# Fitting an antibody Fv to ribosomal silencing factor RsfS

This site on bacterial RsfS mixes acidic side chains with aromatic and aliphatic ones. Carboxylates are costly to strip of water, while nonpolar groups favor burial, and a binder has to accommodate both in one footprint.

Target sequence: MSIATSPVMPTTTPKLPSSLERAIACARTASQNKATDILVLDLTKITVIFDYFVISTGTSRRQIHAIAEDTDATMRSLGDHRDSIEGYEASKWILQDYGDVLVHVFDPETRDYYKLEELWADAPRIDWQNA

Starting Fv: VH: QVQLVQSGAEVKKPGASVKVSCKASGYTFLRYYINWVRQAPRQGLEWMGMINLFLDSIRYAQKFKDRVTMTRDTSTSTVYMELSSLRSEDTAVYYCARAPITLVPLRAFDYWGQGTLVTVSS VL: DIVMTQTPLSLSVTPGQPASISCRSSESSRREKRQLLLYWYLHKPGQPPQLLIYLASNLYSGVPDRFSGSGSGTDFTLKISRVEAEDVGVYYCMQIFSLPSTFGGGTKVEIK

Predicted complex (target, then binder):
Amino acid sequence: MSIATSPVMPTTTPKLPSSLERAIACARTASQNKATDILVLDLTKITVIFDYFVISTGTSRRQIHAIAEDTDATMRSLGDHRDSIEGYEASKWILQDYGDVLVHVFDPETRDYYKLEELWADAPRIDWQNA
Amino acid sequence: QVQLVQSGAEVKKPGASVKVSCKASGYTFLRYYINWVRQAPRQGLEWMGMINLFLDSIRYAQKFKDRVTMTRDTSTSTVYMELSSLRSEDTAVYYCARAPITLVPLRAFDYWGQGTLVTVSS
Amino acid sequence: DIVMTQTPLSLSVTPGQPASISCRSSESSRREKRQLLLYWYLHKPGQPPQLLIYLASNLYSGVPDRFSGSGSGTDFTLKISRVEAEDVGVYYCMQIFSLPSTFGGGTKVEIK
Repeated sequence: MSIATSPVMPTTTPKLPSSLERAIACARTASQNKATDILVLDLTKITVIFDYFVISTGTSRRQIHAIAEDTDATMRSLGDHRDSIEGYEASKWILQDYGDVLVHVFDPETRDYYKLEELWADAPRIDWQNA
Repeated sequence: QVQLVQSGAEVKKPGASVKVSCKASGYTFLRYYINWVRQAPRQGLEWMGMINLFLDSIRYAQKFKDRVTMTRDTSTSTVYMELSSLRSEDTAVYYCARAPITLVPLRAFDYWGQGTLVTVSS
Repeated sequence: DIVMTQTPLSLSVTPGQPASISCRSSESSRREKRQLLLYWYLHKPGQPPQLLIYLASNLYSGVPDRFSGSGSGTDFTLKISRVEAEDVGVYYCMQIFSLPSTFGGGTKVEIK
């Protein structure tokens, strides 16, 4: 494989934005795709392994795919890349793992069944809309 | 009490298939991955793949991708691993092990099945 | 795939003496916070493997404090301060930095 069409312009790769900035960008991306029940959970004081969960809900496979795909595009534009993705085919719960930011996209039934935000109820919620 | 109970030992001929079951009890079945790990005689542990039981989403180790199939039956809380086109080097003890879904990427295998010996001989 | 190399392959220990097992990975996570995603298991004769250490250095519930783990990145160590007869078995490290998860080759611990 050749990606000979890589950008020819010299780039100074900017320092990766903070995990908070990237989490907020993911939440805004979900909002732009009309996701509901969007949460950004701050896990930085609870665990050393990851910093933020971004949780959202879509109501159709098409919408859930769009949220996930646009999230990945947003993170790539910020200089990050996805370590892994899970659940894309079924689109009941997609987990996109960016290391310190984990993005969860649920359908409504699965969101209610797992109640992921209740497992992490001690995590402060970030006001991503007014950042 | 968390338990993973596997099906009994099997003897197979080369070219056959084997299907090993792993029945879970004592915990919320759909909140965990089930991983499959094998150990050939005088060898170490080898991860074969995992299944997310809620999403029915599966990752296979590349070595086994063309020969392994993992499935689940949520009504019986049972996971199956089927290995086809068996060879003598597939003789091993096969283990299932759970890992929490909600703690990805912290996938520690905290409970293991008792193991299933599969012997492949002509 | 990440290759996990354990040394020594086997260890014969006088009861009450310390033991040390090394585990080295061929690469580490590019995520600094993920460089601690290493686990230690003990496979005792006649039992399934059991978790001893998670996240490189944390003792799993019920594991005696004579066990300790350390390291990050590519180099990890399991130590037993005073080996007892119940510690006999094969010790494995396992990485979960990357899929597929991979185990070290094992270190057999025996009593002299």

Binder residues are labelled VH or VL, and all others belong to the target. Numbering is sequential along each chain and follows no antibody scheme. All structures and outcomes here are computed, and none has been tested experimentally. Each mutant is built on and compared with the template, the best design so far.

## VH Leu30Val

VH Leu30, in CDR-H1, hydrogen-bonds through its backbone to target Tyr114. Against the target, valine makes for an essentially unchanged binder in the prediction, so the template stays. Valine rests against Tyr114, while CDR-H3 loses contacts with target Leu116 and Trp120. The changes may roughly cancel.

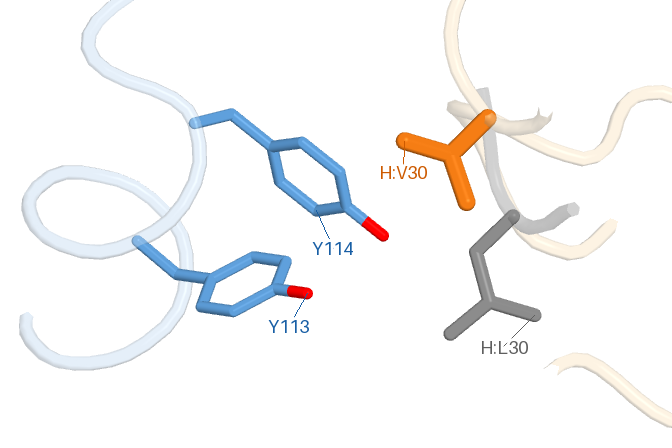
VH Leu30Val, with the old side chain gray, the new one orange, and target Tyr113 and Tyr114 blue. Only one of the repeated predictions is pictured each time, with dashes for its possible hydrogen bonds; the text follows the consensus of the predictions, so the two can differ.

## VH Pro105Gly and VL Pro100Leu

VH Pro105, in CDR-H3, lies against target Phe50 and Leu102, while VL Pro100, in CDR-L3, has no stable partner. This mutant's modelled grip is about as tight as before, and it is set aside.

The glycine only grazes Phe50, and the leucine finds no lasting contact. The Fv shifts, bringing VL Leu99 against target Glu86 while CDR-H3 gives up contacts with Ile49, Leu116 and Trp120. Neither proline appears essential.

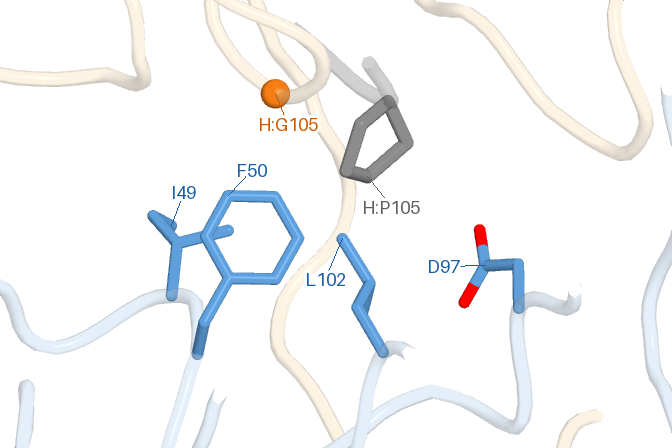
VH Pro105Gly with target Ile49, Phe50, Asp97 and Leu102.

## VL Arg34Val

VL Arg34, in CDR-L1, forms a salt bridge with target Asp97 and lies against Gly99, hydrogen-bonding to its backbone. For the complex, valine is predicted to be an affinity-reducing change and is dropped. The mutant cannot be placed reliably on the target. A short hydrocarbon offers neither charge nor hydrogen-bond donors, which probably explains the loss.

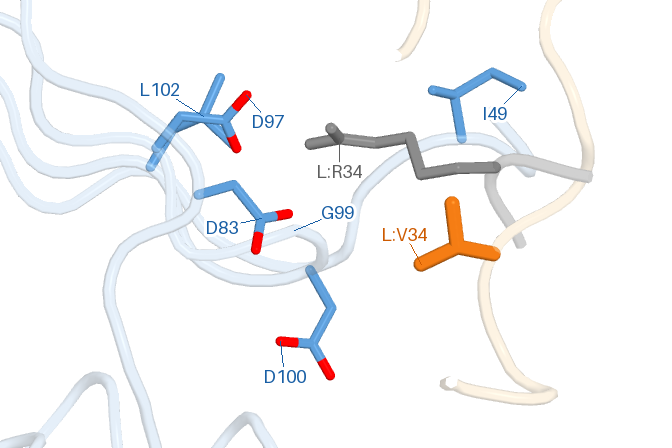
VL Arg34Val, overlaid on the template's pose, with target Asp83, Asp97 and Gly99.

## VH Leu30Trp and VL Lys33Leu

VH Leu30 has its backbone bond to target Tyr114, and VL Lys33, in CDR-L1, pairs with target Asp51. Introduced together, these substitutions impair predicted binding, and the template stands. No dependable pose emerges. The missing salt bridge, the bulky indole or both could be responsible.

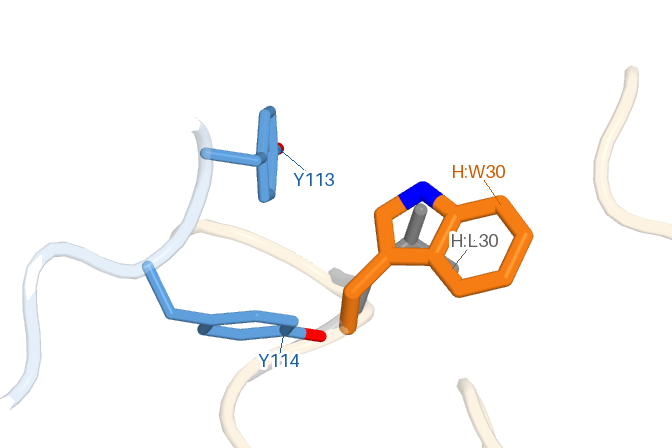
VH Leu30Trp with target Tyr113 and Tyr114.

## VL Arg31Gln and VL Arg34Thr

In CDR-L1, VL Arg31 bridges to target Asp80 and Asp83, hydrogen-bonds to the backbones of His81 and Tyr98, and touches Gly99, though it lies near the like-charged Arg22. VL Arg34 holds Asp97 and Gly99. The pair makes for a worse binder by prediction and is discarded. Its placement is uncertain, but the result suggests that neutral polar groups cannot stand in for both cations.

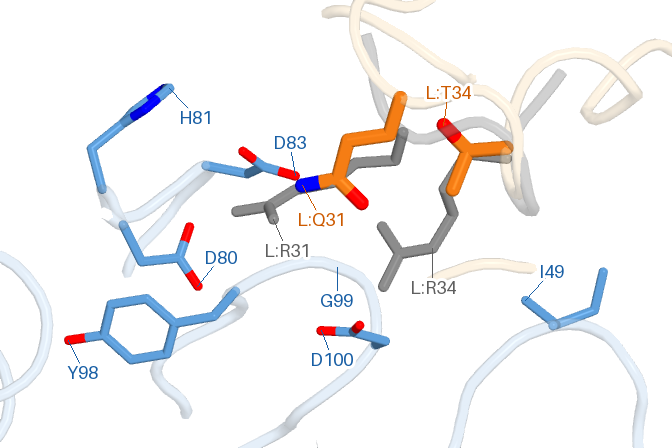
VL Arg31Gln and Arg34Thr, overlaid on the template's pose, with target Asp80, Asp83, Tyr98 and Gly99.

## VL Lys33Asp

This substitution reverses the charge that pairs with target Asp51. The mutant's computed grip is looser than before, so lysine stays. Although no trustworthy pose shows the new contacts, replacing attraction with repulsion between carboxylates is a likely cause.

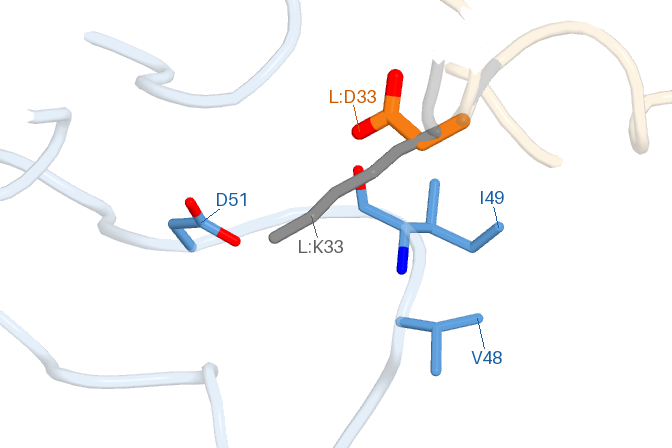
VL Lys33Asp with target Val48, Ile49 and Asp51.

## VH Ser57Thr and VH Pro105Gly

VH Ser57, in CDR-H2, makes no persistent contact, and VH Pro105 touches target Phe50 and Leu102. Together the substitutions are predicted to enhance affinity, and this mutant becomes the template.

The threonine hydrogen-bonds to target Glu86, and VH Leu55 settles against the same glutamate. The glycine has no regular partner. Better engagement of Glu86 is a plausible reason, but neither substitution is tested alone, so the credit cannot be divided.

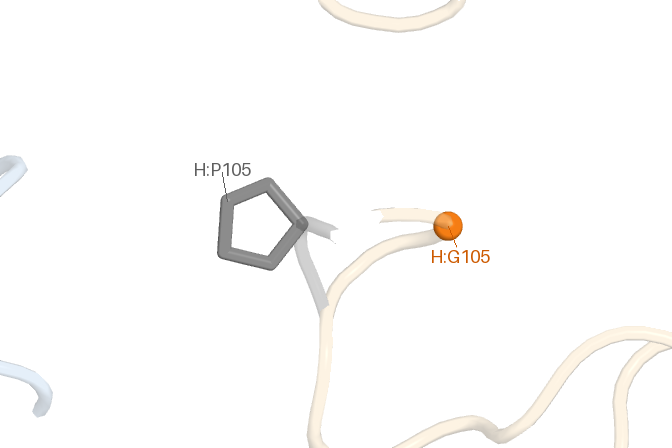
VH Pro105Gly, with the earlier binder overlaid on the mutant's pose and no target residue near enough to draw.

## VH Ile101Val and VL Arg31Leu

VH Ile101, in CDR-H3, leans on target Trp93, while VL Arg31 engages Asp80, Asp83 and nearby backbone. In this binder, the pair severely impairs modelled binding and is dropped. The complex has no reliable arrangement. Losing the arginine's polar network seems more drastic than shortening isoleucine by one carbon, though either may contribute.

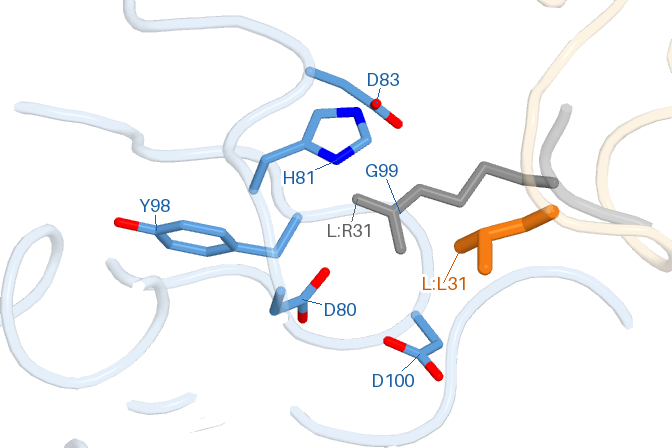
VL Arg31Leu with target Asp80, His81, Asp83 and Tyr98.

## VH Leu106Ala and VL Leu55Ile

VH Leu106, in CDR-H3, covers target Ile49 and Phe50, and VL Leu55, in CDR-L2, also meets Ile49. These substitutions make for a far worse predicted binder, so both leucines stay. With no convincing pose, the cause is an inference: alanine removes nonpolar surface, and isoleucine branches closer to the backbone, perhaps spoiling the fit around Ile49 from both chains.

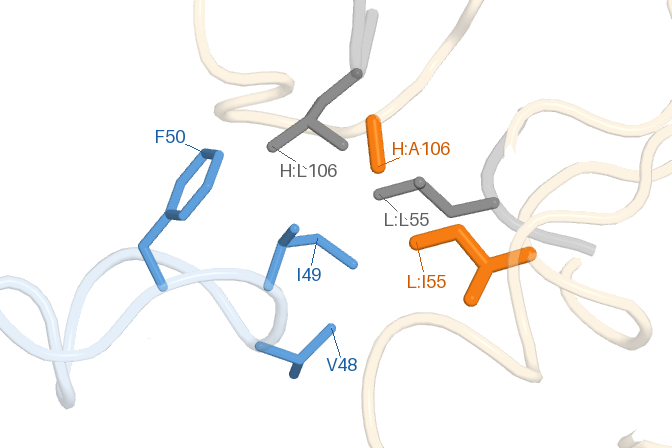
VL Leu55Ile and VH Leu106Ala with target Val48, Ile49 and Phe50.

## VL Arg31Tyr and VL Lys33Tyr

VL Arg31 pairs with target Asp80 and Asp83, and VL Lys33 with Asp51. The double tyrosine mutant's expected grip is far looser than before, and the template is retained. Its contacts cannot be assigned with confidence. Tyrosine can donate a hydrogen bond, but its rigid, neutral ring is probably a poor replacement for a flexible cation among aspartates.

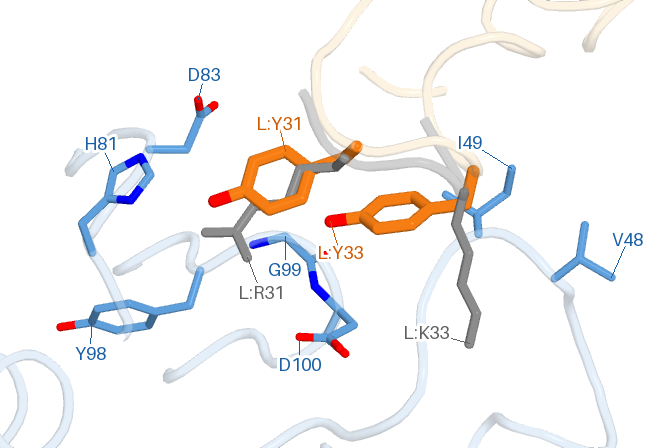
VL Arg31Tyr and Lys33Tyr with target Ile49, His81, Asp83 and Tyr98.

## VL Arg34Lys and VL Phe97Leu

VL Arg34 engages target Asp97 and Gly99, whereas VL Phe97, in CDR-L3, has no consistent target contact. In the computed complex this is a strongly affinity-reducing change, and it is not kept.

The binding geometry is unresolved. Lysine preserves the charge but lacks arginine's reach and its flat array of donors, which may matter here. Alternatively, the phenylalanine may support the binding loops from within the Fv.

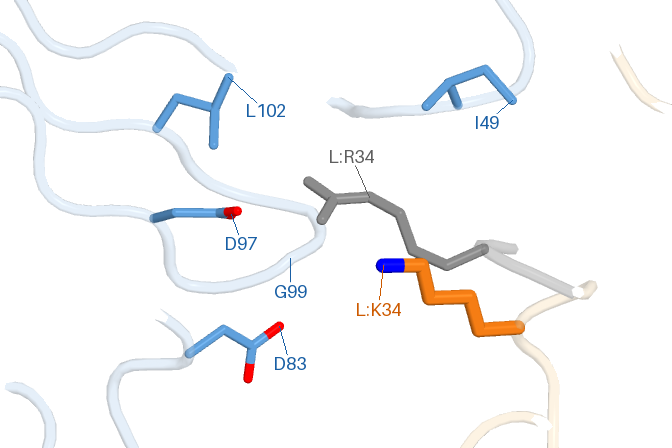
VL Arg34Lys, overlaid on the template's pose, with target Asp83, Asp97 and Gly99.

## VH Leu103Ile

VH Leu103, in CDR-H3, nestles against target Phe50 and Trp120. Introducing isoleucine has no appreciable effect on predicted binding, and leucine stays. The new side chain only brushes Trp120. The contacts do not explain why this thinner packing costs so little.

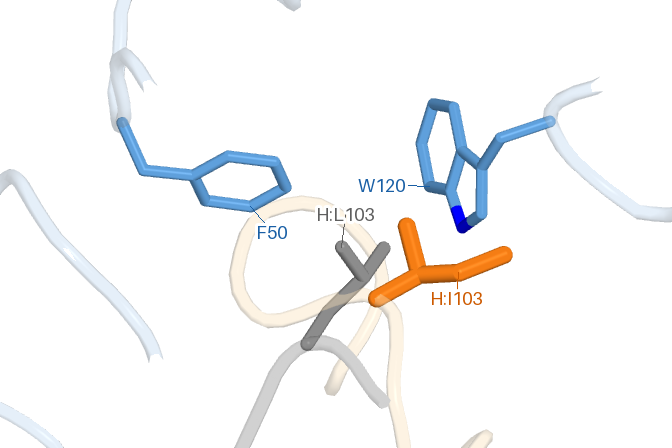
VH Leu103Ile with target Phe50 and Trp120.

## VH Ile101Gly and VL Glu32Pro

VH Ile101 contacts target Trp93, while VL Glu32, in CDR-L1, has no settled partner. The substitutions make for a worse binder in the model and are discarded.

Neither new residue holds onto the target. VH Leu55 gains contact with target Leu95, but VH Arg31 lets go of Tyr114 and VH Tyr33 loses its packing against Glu86. Glycine may leave a gap over Trp93, and proline may also distort CDR-L1.

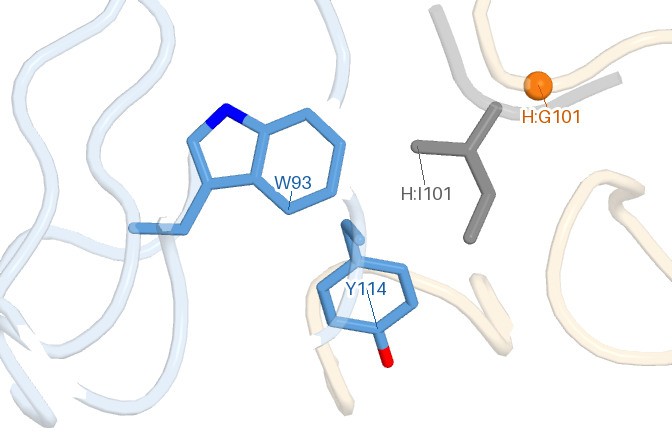
VH Ile101Gly with target Trp93 and Tyr114.

## VH Thr102Glu and VH Arg107Tyr

In CDR-H3 of the current template, VH Thr102 touches target Tyr114 and Leu116, and VH Arg107 makes no sustained contact. This mutant's predicted grip is tighter than before, making it the template.

The glutamate hydrogen-bonds to Tyr114 and lies along target Leu116 and Leu119. Its methylenes may suit the leucines while its carboxylate reaches a donor. The new tyrosine has no steady partner but could help indirectly, so the gain belongs to the pair.

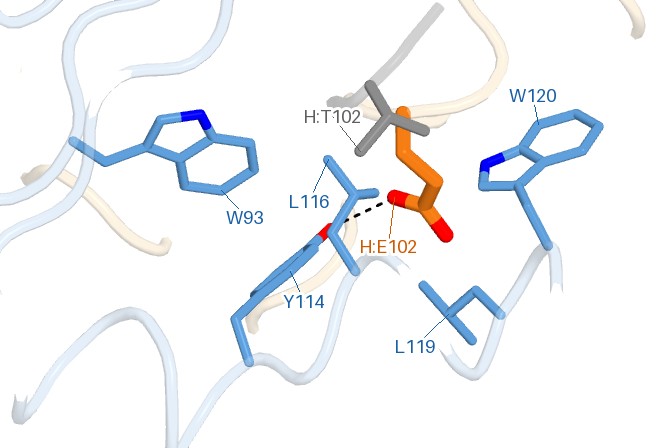
VH Thr102Glu with target Trp93, Tyr114, Leu116, Leu119 and Trp120.

## VH Arg31Phe

VH Arg31, in CDR-H1, hydrogen-bonds to the backbone of target Tyr114 and rests against Tyr114 and Leu119. Phenylalanine is predicted to be a strongly affinity-enhancing change and is carried forward.

Its ring sits against target Tyr113 and Tyr114. Elsewhere, VH Leu55 gains contact with target Gly87, VH Ile101 with Leu95, and VH Glu102 with Phe53. VH Phe54 leaves Tyr114, and VH Arg59 loses a hydrogen bond to the Ile85 backbone. Aromatic packing, without the cost of desolvating a charge, probably outweighs those losses.

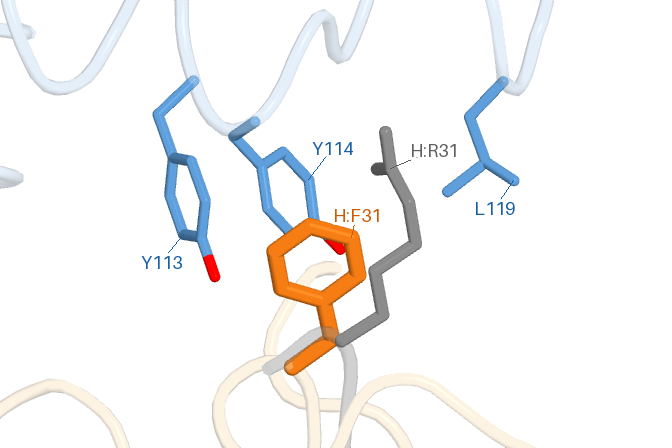
VH Arg31Phe with target Tyr113, Tyr114 and Leu119.

## The resulting Fv

The best design carries VH Arg31Phe, Ser57Thr, Thr102Glu, Pro105Gly and Arg107Tyr, with VL unchanged. It is predicted to bind far better than the starting Fv, and its interface is modelled with confidence.

Final Fv: VH: QVQLVQSGAEVKKPGASVKVSCKASGYTFLFYYINWVRQAPRQGLEWMGMINLFLDTIRYAQKFKDRVTMTRDTSTSTVYMELSSLRSEDTAVYYCARAPIELVGLYAFDYWGQGTLVTVSS VL: DIVMTQTPLSLSVTPGQPASISCRSSESSRREKRQLLLYWYLHKPGQPPQLLIYLASNLYSGVPDRFSGSGSGTDFTLKISRVEAEDVGVYYCMQIFSLPSTFGGGTKVEIK

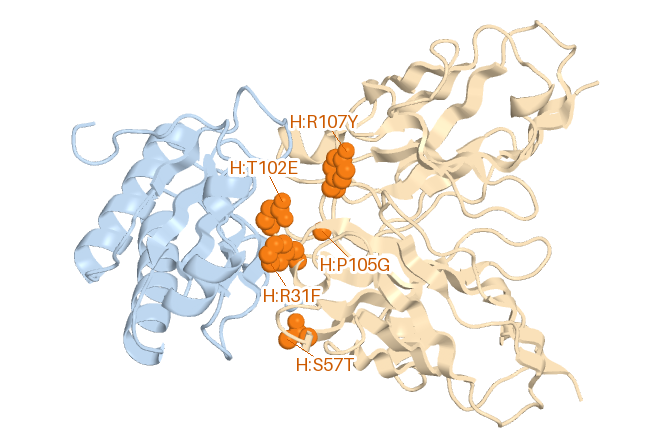
The final complex, with the target pale blue, the binder pale orange, and side chains that differ from the start as orange spheres.

## What RsfS wants from a binder

The predictions favor cations in CDR-L1 facing the target's aspartates. In the final model, VL Arg31 pairs with Asp80 and Asp83, VL Lys33 with Asp51, and VL Arg34 with Asp83 and Asp97. Both arginines also hydrogen-bond to target backbone.

The nonpolar surface favors an aromatic ring at VH 31 against target Tyr113 and Tyr114, the clearest single gain. Aliphatic side chains at VH 101, 103, 104 and 106 and VL 55 cover the region around target Ile49, Phe50, Trp93, Leu95 and Trp120.

Polar groups fit where they find partners. VH Glu102 hydrogen-bonds to target Tyr114 and Trp120, and VH Tyr33 and VH Asn52 to Glu86. The earlier bond from VH Thr57 is not among the final contacts.

The predictions argue against neutralizing or reversing the CDR-L1 cations. On the less direct evidence of paired substitutions, they also discourage lysine at VL 34, shrinking VH Ile101, and trimming or reshaping the leucines at VH 106 and VL 55.